Mutations in a minibinder against an ENTH-domain-containing protein

The target is an ENTH-domain-containing protein from Neocallimastigaceae, and the sequence used may represent only one domain of it. The site is a largely helical surface near its N-terminus, together with adjoining loops. The binder has 63 residues arranged in three helices. All structures and binding effects described here are inferred by computation, not measured.

Target sequence: MDSFKNMTYWDAVGILNKVKNVVMNYSEWEIKVRDATNNEPWGASSTLMKEIARGTYQIDSFNDIMNTIYTRLTECTDDKWRQCYKALQLLEYLIKNGSEKVVKSCHENIYVIRALQKFIYVDPNGKDQGINGIISNKIYKKFNKSFQKKKKKNSILIF

Starting binder sequence: MSDERKEEAKRQIREMLELIEKGPGSGNTSRLKEIMREALKMFSDEEIRETLREVFEEAERRR

This is the structural model for those sequences.
């Protein structure tokens, strides 16, 4: 039964993703964050990362961006470790390149972020002779270093 | 994934592809959304993607 002969696999992937986004009522910004933190082996483009960072300066998009990132972090499982890695990577990028509100949001949601230490420590060596484990532990340390640095800068400015 | 779950996933995927091929029309878009909602309740994103791949592979083999 070939009622879809005029459609390639990649055409179908694109259309079904659009239908999913509509059914789930994802906003434009939620779609962008989900694209940047997907389970594909390749990373998000620098253009997409910059676009999301610009979105953190707008009140309407800021909450959509941050809530989607935290959702990705709470969906972290062994077979979806790339989503967790990319979500932390994006969050670290936003601390450096986005609105100052990002740092405040991280402080308010610190327990979601700290829970990732267990995920990182459970797989310190990874399947690839520790490569994924090293990368996961490394990205958490990079995030934490940037987060603590920005907290100090914001506290100095307040006082 | 069990054989029963896999066959249900394939059925849902094939119906969605048929509705897409027919194009927008009386009820097609609403039915497409309805099936996608049910699929997302029953299957993960990865299971849907794998099933889609299998459906296209089966169609290619019948040629």
């Amino acid at each position: 039964m070939d009622s879809f002969k005029n459609m390639t696999y990649w055409d179908a992937v694109g259309i079904l993703n659009k239908v999913k986004n509509v059914v789930m009522n994802y906003s434009e910004w939620e779609i962008k964050v989900r694209d940047a933190t997907n389970n594909e082996p390749w990373g998000a483009s620098s253009t997409l990362m910059k676009e999301i960072a610009r979105g953190t300066y707008q009140i309407d998009s800021f909450n959509d961006i941050m809530n989607t990132i935290y959702t990705r972090l709470t969906e972290c499982t062994d077979d979806k470790w790339r989503q967790c890695y990319k979500a932390l990577q994006l969050l670290e990028y936003l601390i450096k390149n986005g609105s100052e509100k990002v740092v405040k949001s991280c402080h308010e949601n610190i327990y979601v972020i700290r829970a990732l230490q267990k995920f990182i420590y459970v797989d310190p060596n990874g399947k690839d002779q520790g490569i994924n484990g090293i990368i996961s532990n490394k990205i958490y340390k990079k995030f934490n270093k940037s987060f603590q640095k920005k907290k100090k800068k914001n506290s100095i400015l307040i006082f | 994934m069990s054989d029963e779950r896999k066959e249900e996933a394939k059925r849902q995927i094939r119906e969605m592809l048929e509705l897409i091929e027919k194009g927008p029309g009386s009820g097609n878009t609403s039915r497409l959304k309805e099936i996608m909602r049910e699929a997302l309740k029953m299957f993960s994103d990865e299971e849907i993607r794998e099933t889609l791949r299998e459906v296209f592979e089966e169609a290619e083999r019948r040629r």

Each round applies one or more mutations to the parent sequence, meaning the best design up to that point, and compares the variant with it. Mutations always refer to the binder.

1. Given K22E/R49D/F56Y, the variant is expected to surpass the parent sequence in binding the target. In helix 3, binder R49 lies against target Y9 and V13 and pairs with target E40, whereas D49 trades these contacts for a salt bridge with target K80. Binder Y56 keeps most of the packing of F56, against target F4, T8, Y9 and A12, and adds a hydrogen bond to the backbone of target M7. Position 22, in helix 1, has no steady contact before or after. Either new polar interaction could help, but the round does not separate them. All three mutations are carried forward.

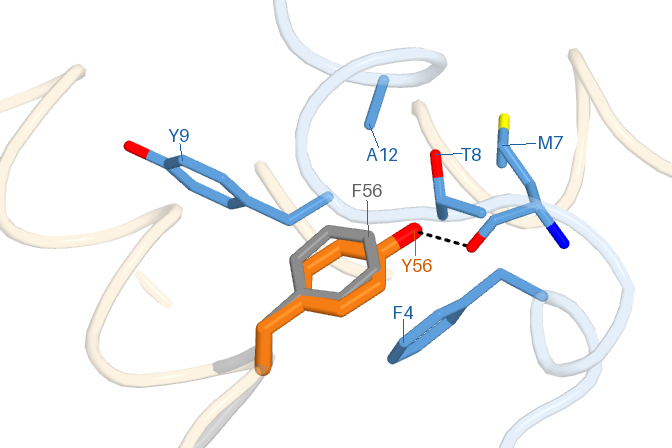
F56Y near target F4, M7, T8, Y9 and A12, with the old binder laid onto the new pose, the old side chain in gray, the new one in orange and target residues in blue. Throughout, dashed lines are the polar contacts of just the one model drawn; only those that persist from model to model count as bonds in the text.

2. Here D45E raises predicted binding. Binder D45, in helix 3, forms a salt bridge with target K20. Glutamate keeps this bridge, rests against the lysine and also pairs with target R34. Its additional methylene probably supplies the reach to engage both basic residues, although the like charge of target E75 remains close. Binder L40 loses its packing on target K20, as does binder E46 on target K80. D45E joins the parent sequence.

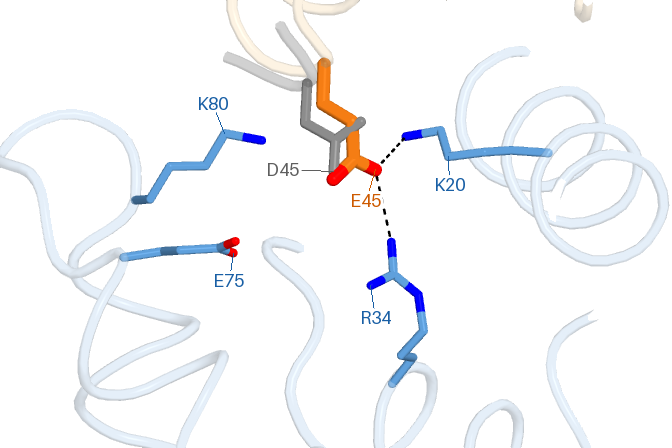
D45E with target K20, R34, E75 and K80.

3. The predicted effect of E18D on target engagement is negligible. Binder E18, in helix 1, has no steady partner, while the shorter aspartate forms a hydrogen bond with target S3. An exposed hydrogen bond at the rim may offer little over hydrogen bonding to water. The parent sequence is retained.

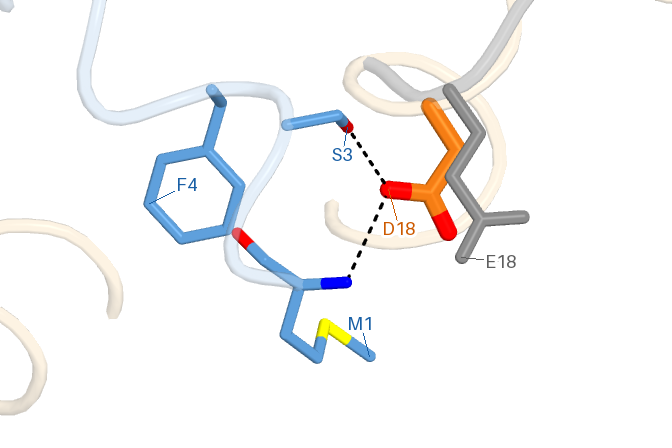
E18D with target M1, S3 and F4.

4. Computed against the parent sequence, E21G is roughly neutral for binding. Binder E21, in helix 1, rests against target S3, which glycine only grazes. Since the whole side chain can go at little cost, this peripheral contact appears to contribute little. The mutation is not adopted.

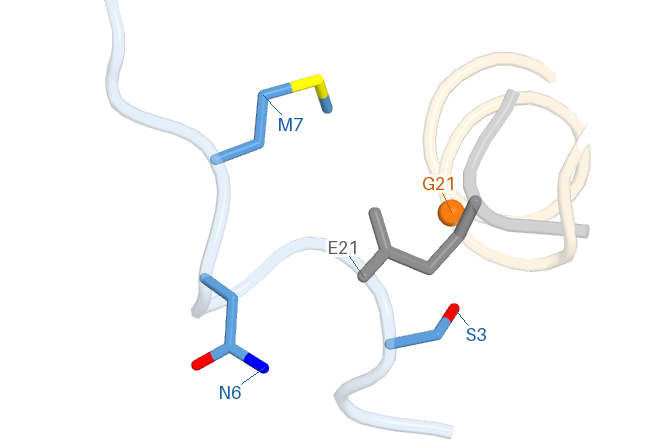
E21G with target S3, N6 and M7.

5. Given L32F/E45Q/L52I, the variant is expected to fall far short of the parent sequence in binding. In the parent, binder L32 of helix 2 touches target V19, binder E45 bridges target K20 and R34, and binder L52 of helix 3 lies against target Y9, A12, V13 and L16. The variant cannot be placed reliably on the target, so its contacts are unknown. Added bulk at 32, loss of charge at 45 and β-branching at 52 are all possible causes. The set is discarded.

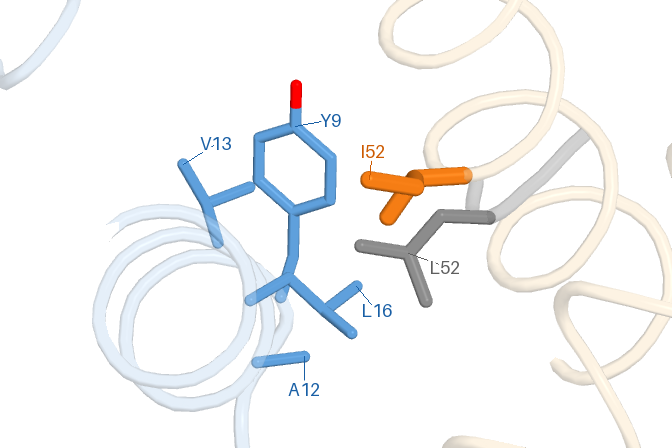
L52I with target Y9, A12, V13 and L16.

6. Here E46K keeps predicted binding about steady. Binder E46, in helix 3, just brushes target T77, and lysine has similarly faint contact with target D79 and K80. Elsewhere, binder E21 gains a hydrogen bond to target N6. Tolerance of a charge reversal suggests that position 46 mostly faces solvent. The parent sequence stands.

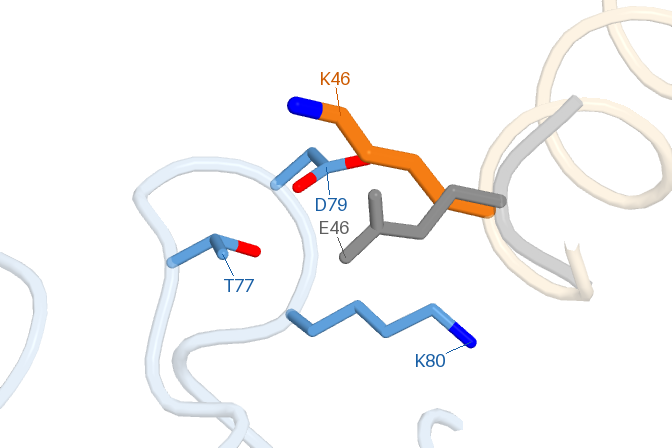
E46K with target T77, D79 and K80.

7. The predicted effect of L52F on target engagement is an improvement over the parent sequence. Phenylalanine contacts the same target residues as leucine, namely Y9, A12, V13 and L16, so the gain plausibly comes from a broader ring covering this nonpolar patch more fully. Neighboring contacts also adjust. Binder I20 now reaches target A12, and binder Y56 forms a hydrogen bond with the backbone of target Y9. Meanwhile, binder M16 eases away from target L16 and binder L17 from target F4. L52F is carried forward.

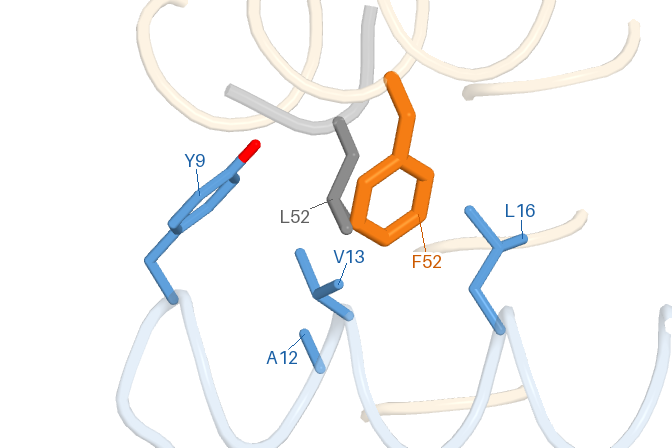
L52F with target Y9, A12, V13 and L16.

8. Computed against the parent sequence, R63H is essentially flat for binding. Position 63 is the binder's C-terminal residue, beyond helix 3, and neither arginine nor histidine holds a contact with the target there. This is consistent with a position outside the interface. R63 is kept.

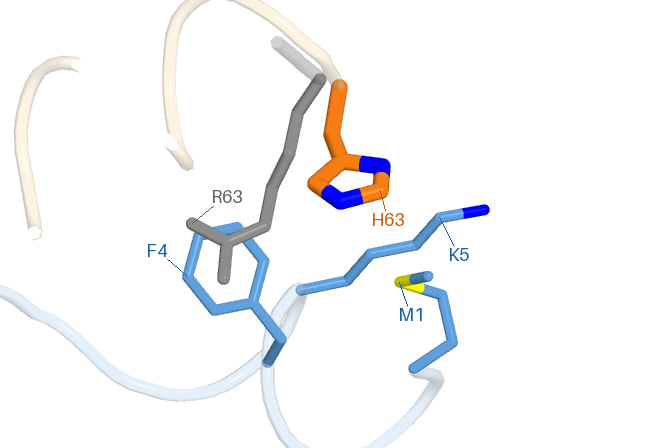
R63H with target M1, F4 and K5.

9. Given Y56I, the variant is expected to bind far less well than the parent sequence. Binder Y56 lies against target Y9 and A12 and hydrogen bonds to the Y9 backbone. Isoleucine retains only the packing on Y9, and binder I20 also loses target L16. Nonpolar character alone therefore seems insufficient at this position, as isoleucine has neither the reach of the ring nor its hydroxyl. The mutation is rejected.

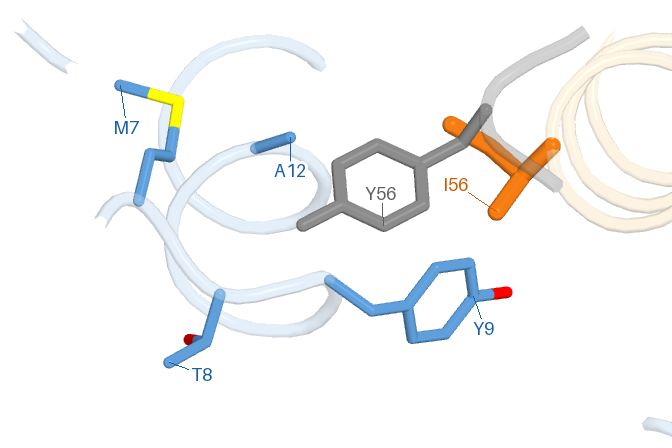
Y56I with target M7, T8, Y9 and A12.

10. Here M16E sharply lowers predicted binding. Binder M16, in helix 1, makes only marginal contact with target L16, and glutamate has no steady contact. The pose shifts, and binder I20 loses target M7, A12 and L16. New contacts, from binder L17 and A59 to target F4 and from binder K33 to target V19, evidently do not compensate. The small direct contact of methionine cannot explain so large a loss. One possibility is that a charge beside the nonpolar face disturbs how helix 1 is seated. M16 is kept.

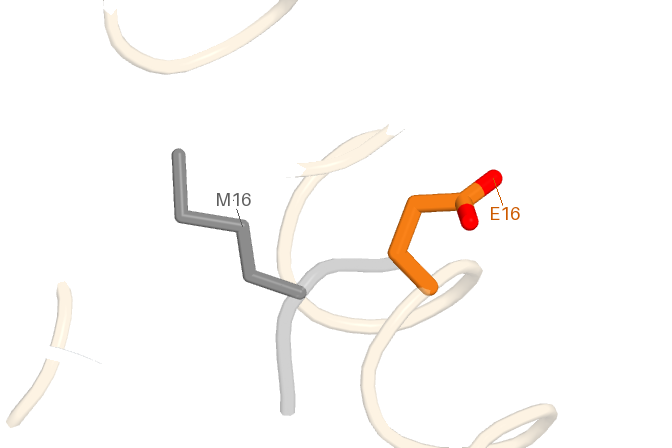
M16E, with the old binder laid onto the new pose and no target residue near enough to be drawn.

11. The predicted effect of M16S/R37A/Y56K on target engagement is a large reduction. Serine at 16 gives up the faint contact with target L16. In helix 2, alanine at 37 only skims target V23, against which arginine rests. Lysine at 56 still touches target Y9 but loses target A12 and the backbone hydrogen bond, and binder I20 again loses target L16. The resemblance to round 9 makes Y56K a likely contributor, although the other two mutations may share in the loss. None is adopted.

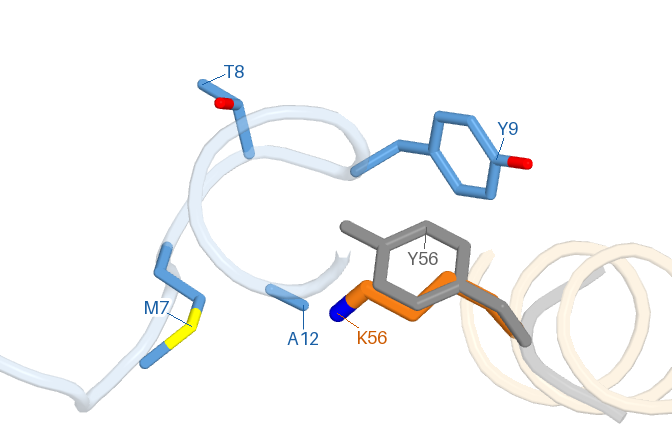
Y56K with target M7, T8, Y9 and A12.

12. Computed against the parent sequence, E46D leaves binding about level. Aspartate exchanges the slight contact of binder E46 with target T77 for a salt bridge with target K80. That lysine already pairs with binder D49, so a further exposed acid may add little. Glutamate, lysine and aspartate thus perform alike at position 46, and the parent sequence is unchanged.

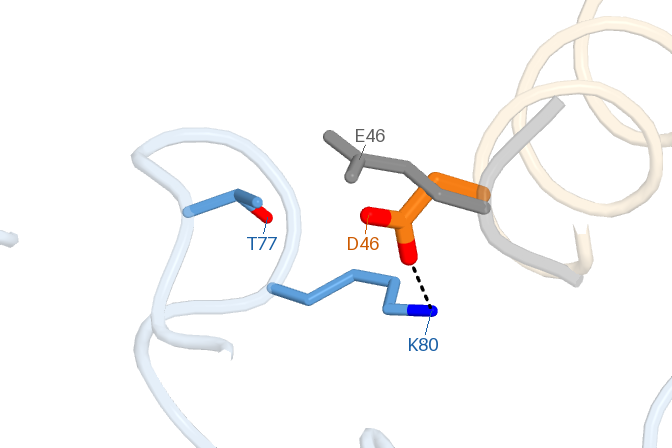
E46D with target T77 and K80.

13. Given R37Q, the variant is expected to roughly equal the parent sequence in binding. Glutamine rests against target V23 just as binder R37 does. The contact probably relies on the aliphatic stem that both side chains share, with little need for the positive charge. R37 is retained.

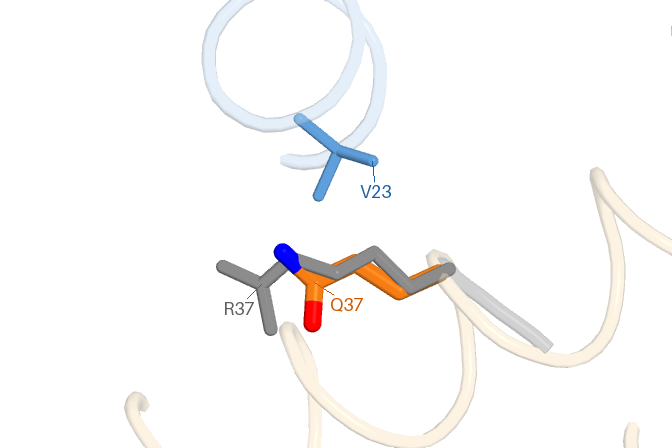
R37Q with target V23.

14. Here E22K/E45K/F52I greatly lowers predicted binding. Lysine at 22 loses only a glancing contact with target F4. Lysine at 45 still lies against target K20, but the salt bridges with target K20 and R34 are gone and a positive charge takes the place of the acid. Isoleucine at 52 keeps target Y9 and L16 while losing A12 and V13. The pose shifts, separating binder D49 from target K80 and binder I20 from target A12, although binder M16 and L17 gain nonpolar contacts. Both charge pairing and nonpolar coverage change, so the loss cannot be assigned to one mutation. The set is discarded.

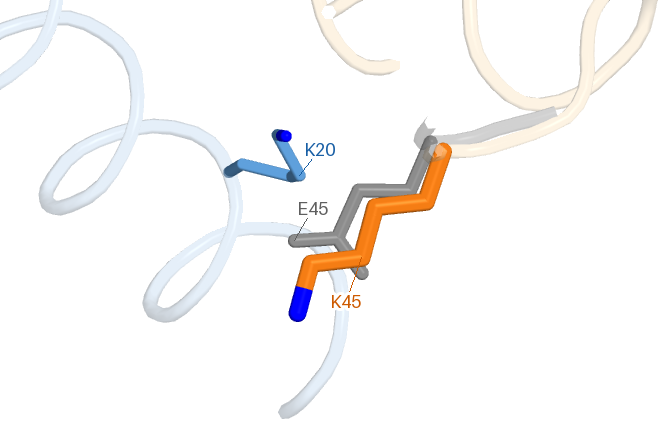
E45K with target K20, with the old binder laid onto the new pose.

15. The predicted effect of R37M/L40Y/Y56V on target engagement is a severe reduction. In the parent, binder R37 and L40 of helix 2 rest against target V23 and M24, respectively, while binder Y56 engages target Y9 and A12. No dependable pose emerges for the variant, so contacts cannot explain the result. Removal of Y56 is a suspect in view of round 9, but the methionine at 37 or the bulkier tyrosine at 40 may also matter. The parent sequence stands.

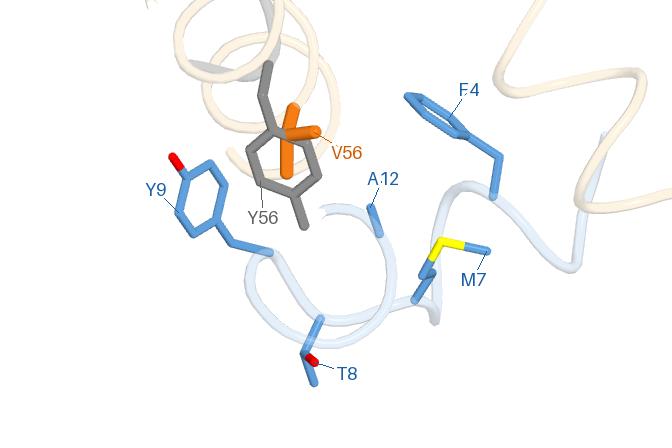
Y56V with target F4, M7, T8, Y9 and A12.

16. Computed against the parent sequence, Y56V alone is negative for binding. Like isoleucine, valine touches target Y9 but lacks the A12 contact and the backbone hydrogen bond. The loss is smaller than with Y56I, a difference that the contacts at this position do not explain. It is also smaller than in round 15, suggesting that R37M, L40Y or both add to the loss there. Y56 is kept.

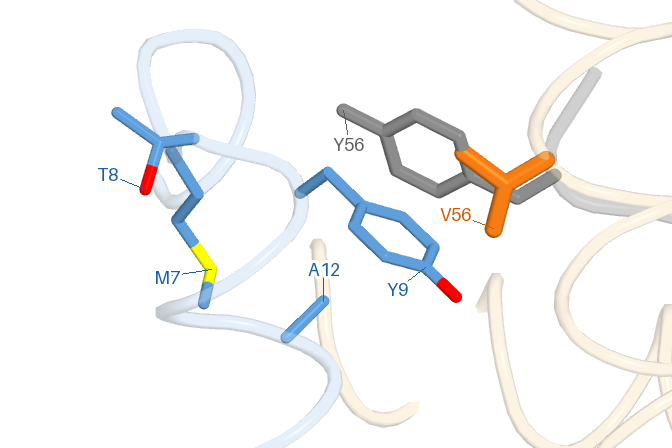
Y56V with target M7, T8, Y9 and A12.

The best design overall is that of round 7, which carries K22E/D45E/R49D/L52F/F56Y. It is predicted to bind far better than the starting design, and its interface is modelled with confidence.

Final binder sequence: MSDERKEEAKRQIREMLELIEEGPGSGNTSRLKEIMREALKMFSEEEIDETFREVYEEAERRR

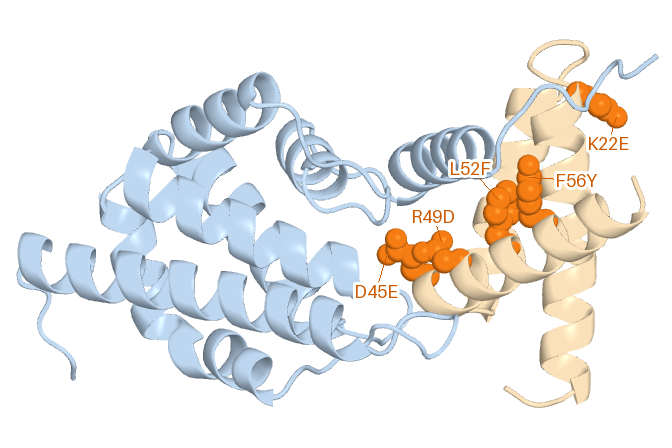
The whole final complex, with the target in pale blue, the binder in pale orange and side chains that differ from the start as orange spheres.

For this target, the predictions favor aromatic side chains and suitably placed acids along binder helix 3. Position 52 does best with phenylalanine over the nonpolar patch of target Y9, A12, V13 and L16. Position 56 favors tyrosine, which packs against target Y9 and A12 and hydrogen bonds to the backbone. Glutamate at 45 is preferred to aspartate and reaches both target K20 and R34. Aspartate at 49 pairs with target K20 and K80 in the final model, although its contribution is never isolated. Binder I20, L32, M36 and L40 extend the nonpolar contact across the target surface from M7 to M24, but none is varied alone.

The predictions argue against isoleucine or valine at 56 and against glutamate in place of M16, despite that residue's slight direct contact. Isoleucine at 52, loss of the acid at 45, lysine at 56 and larger rings at 32 or 40 warrant caution, with the caveat that they appear only in combinations. Positions 18, 21, 37, 46 and 63 tolerate the single mutations tried, and additional polar contacts at the rim bring no clear predicted gain.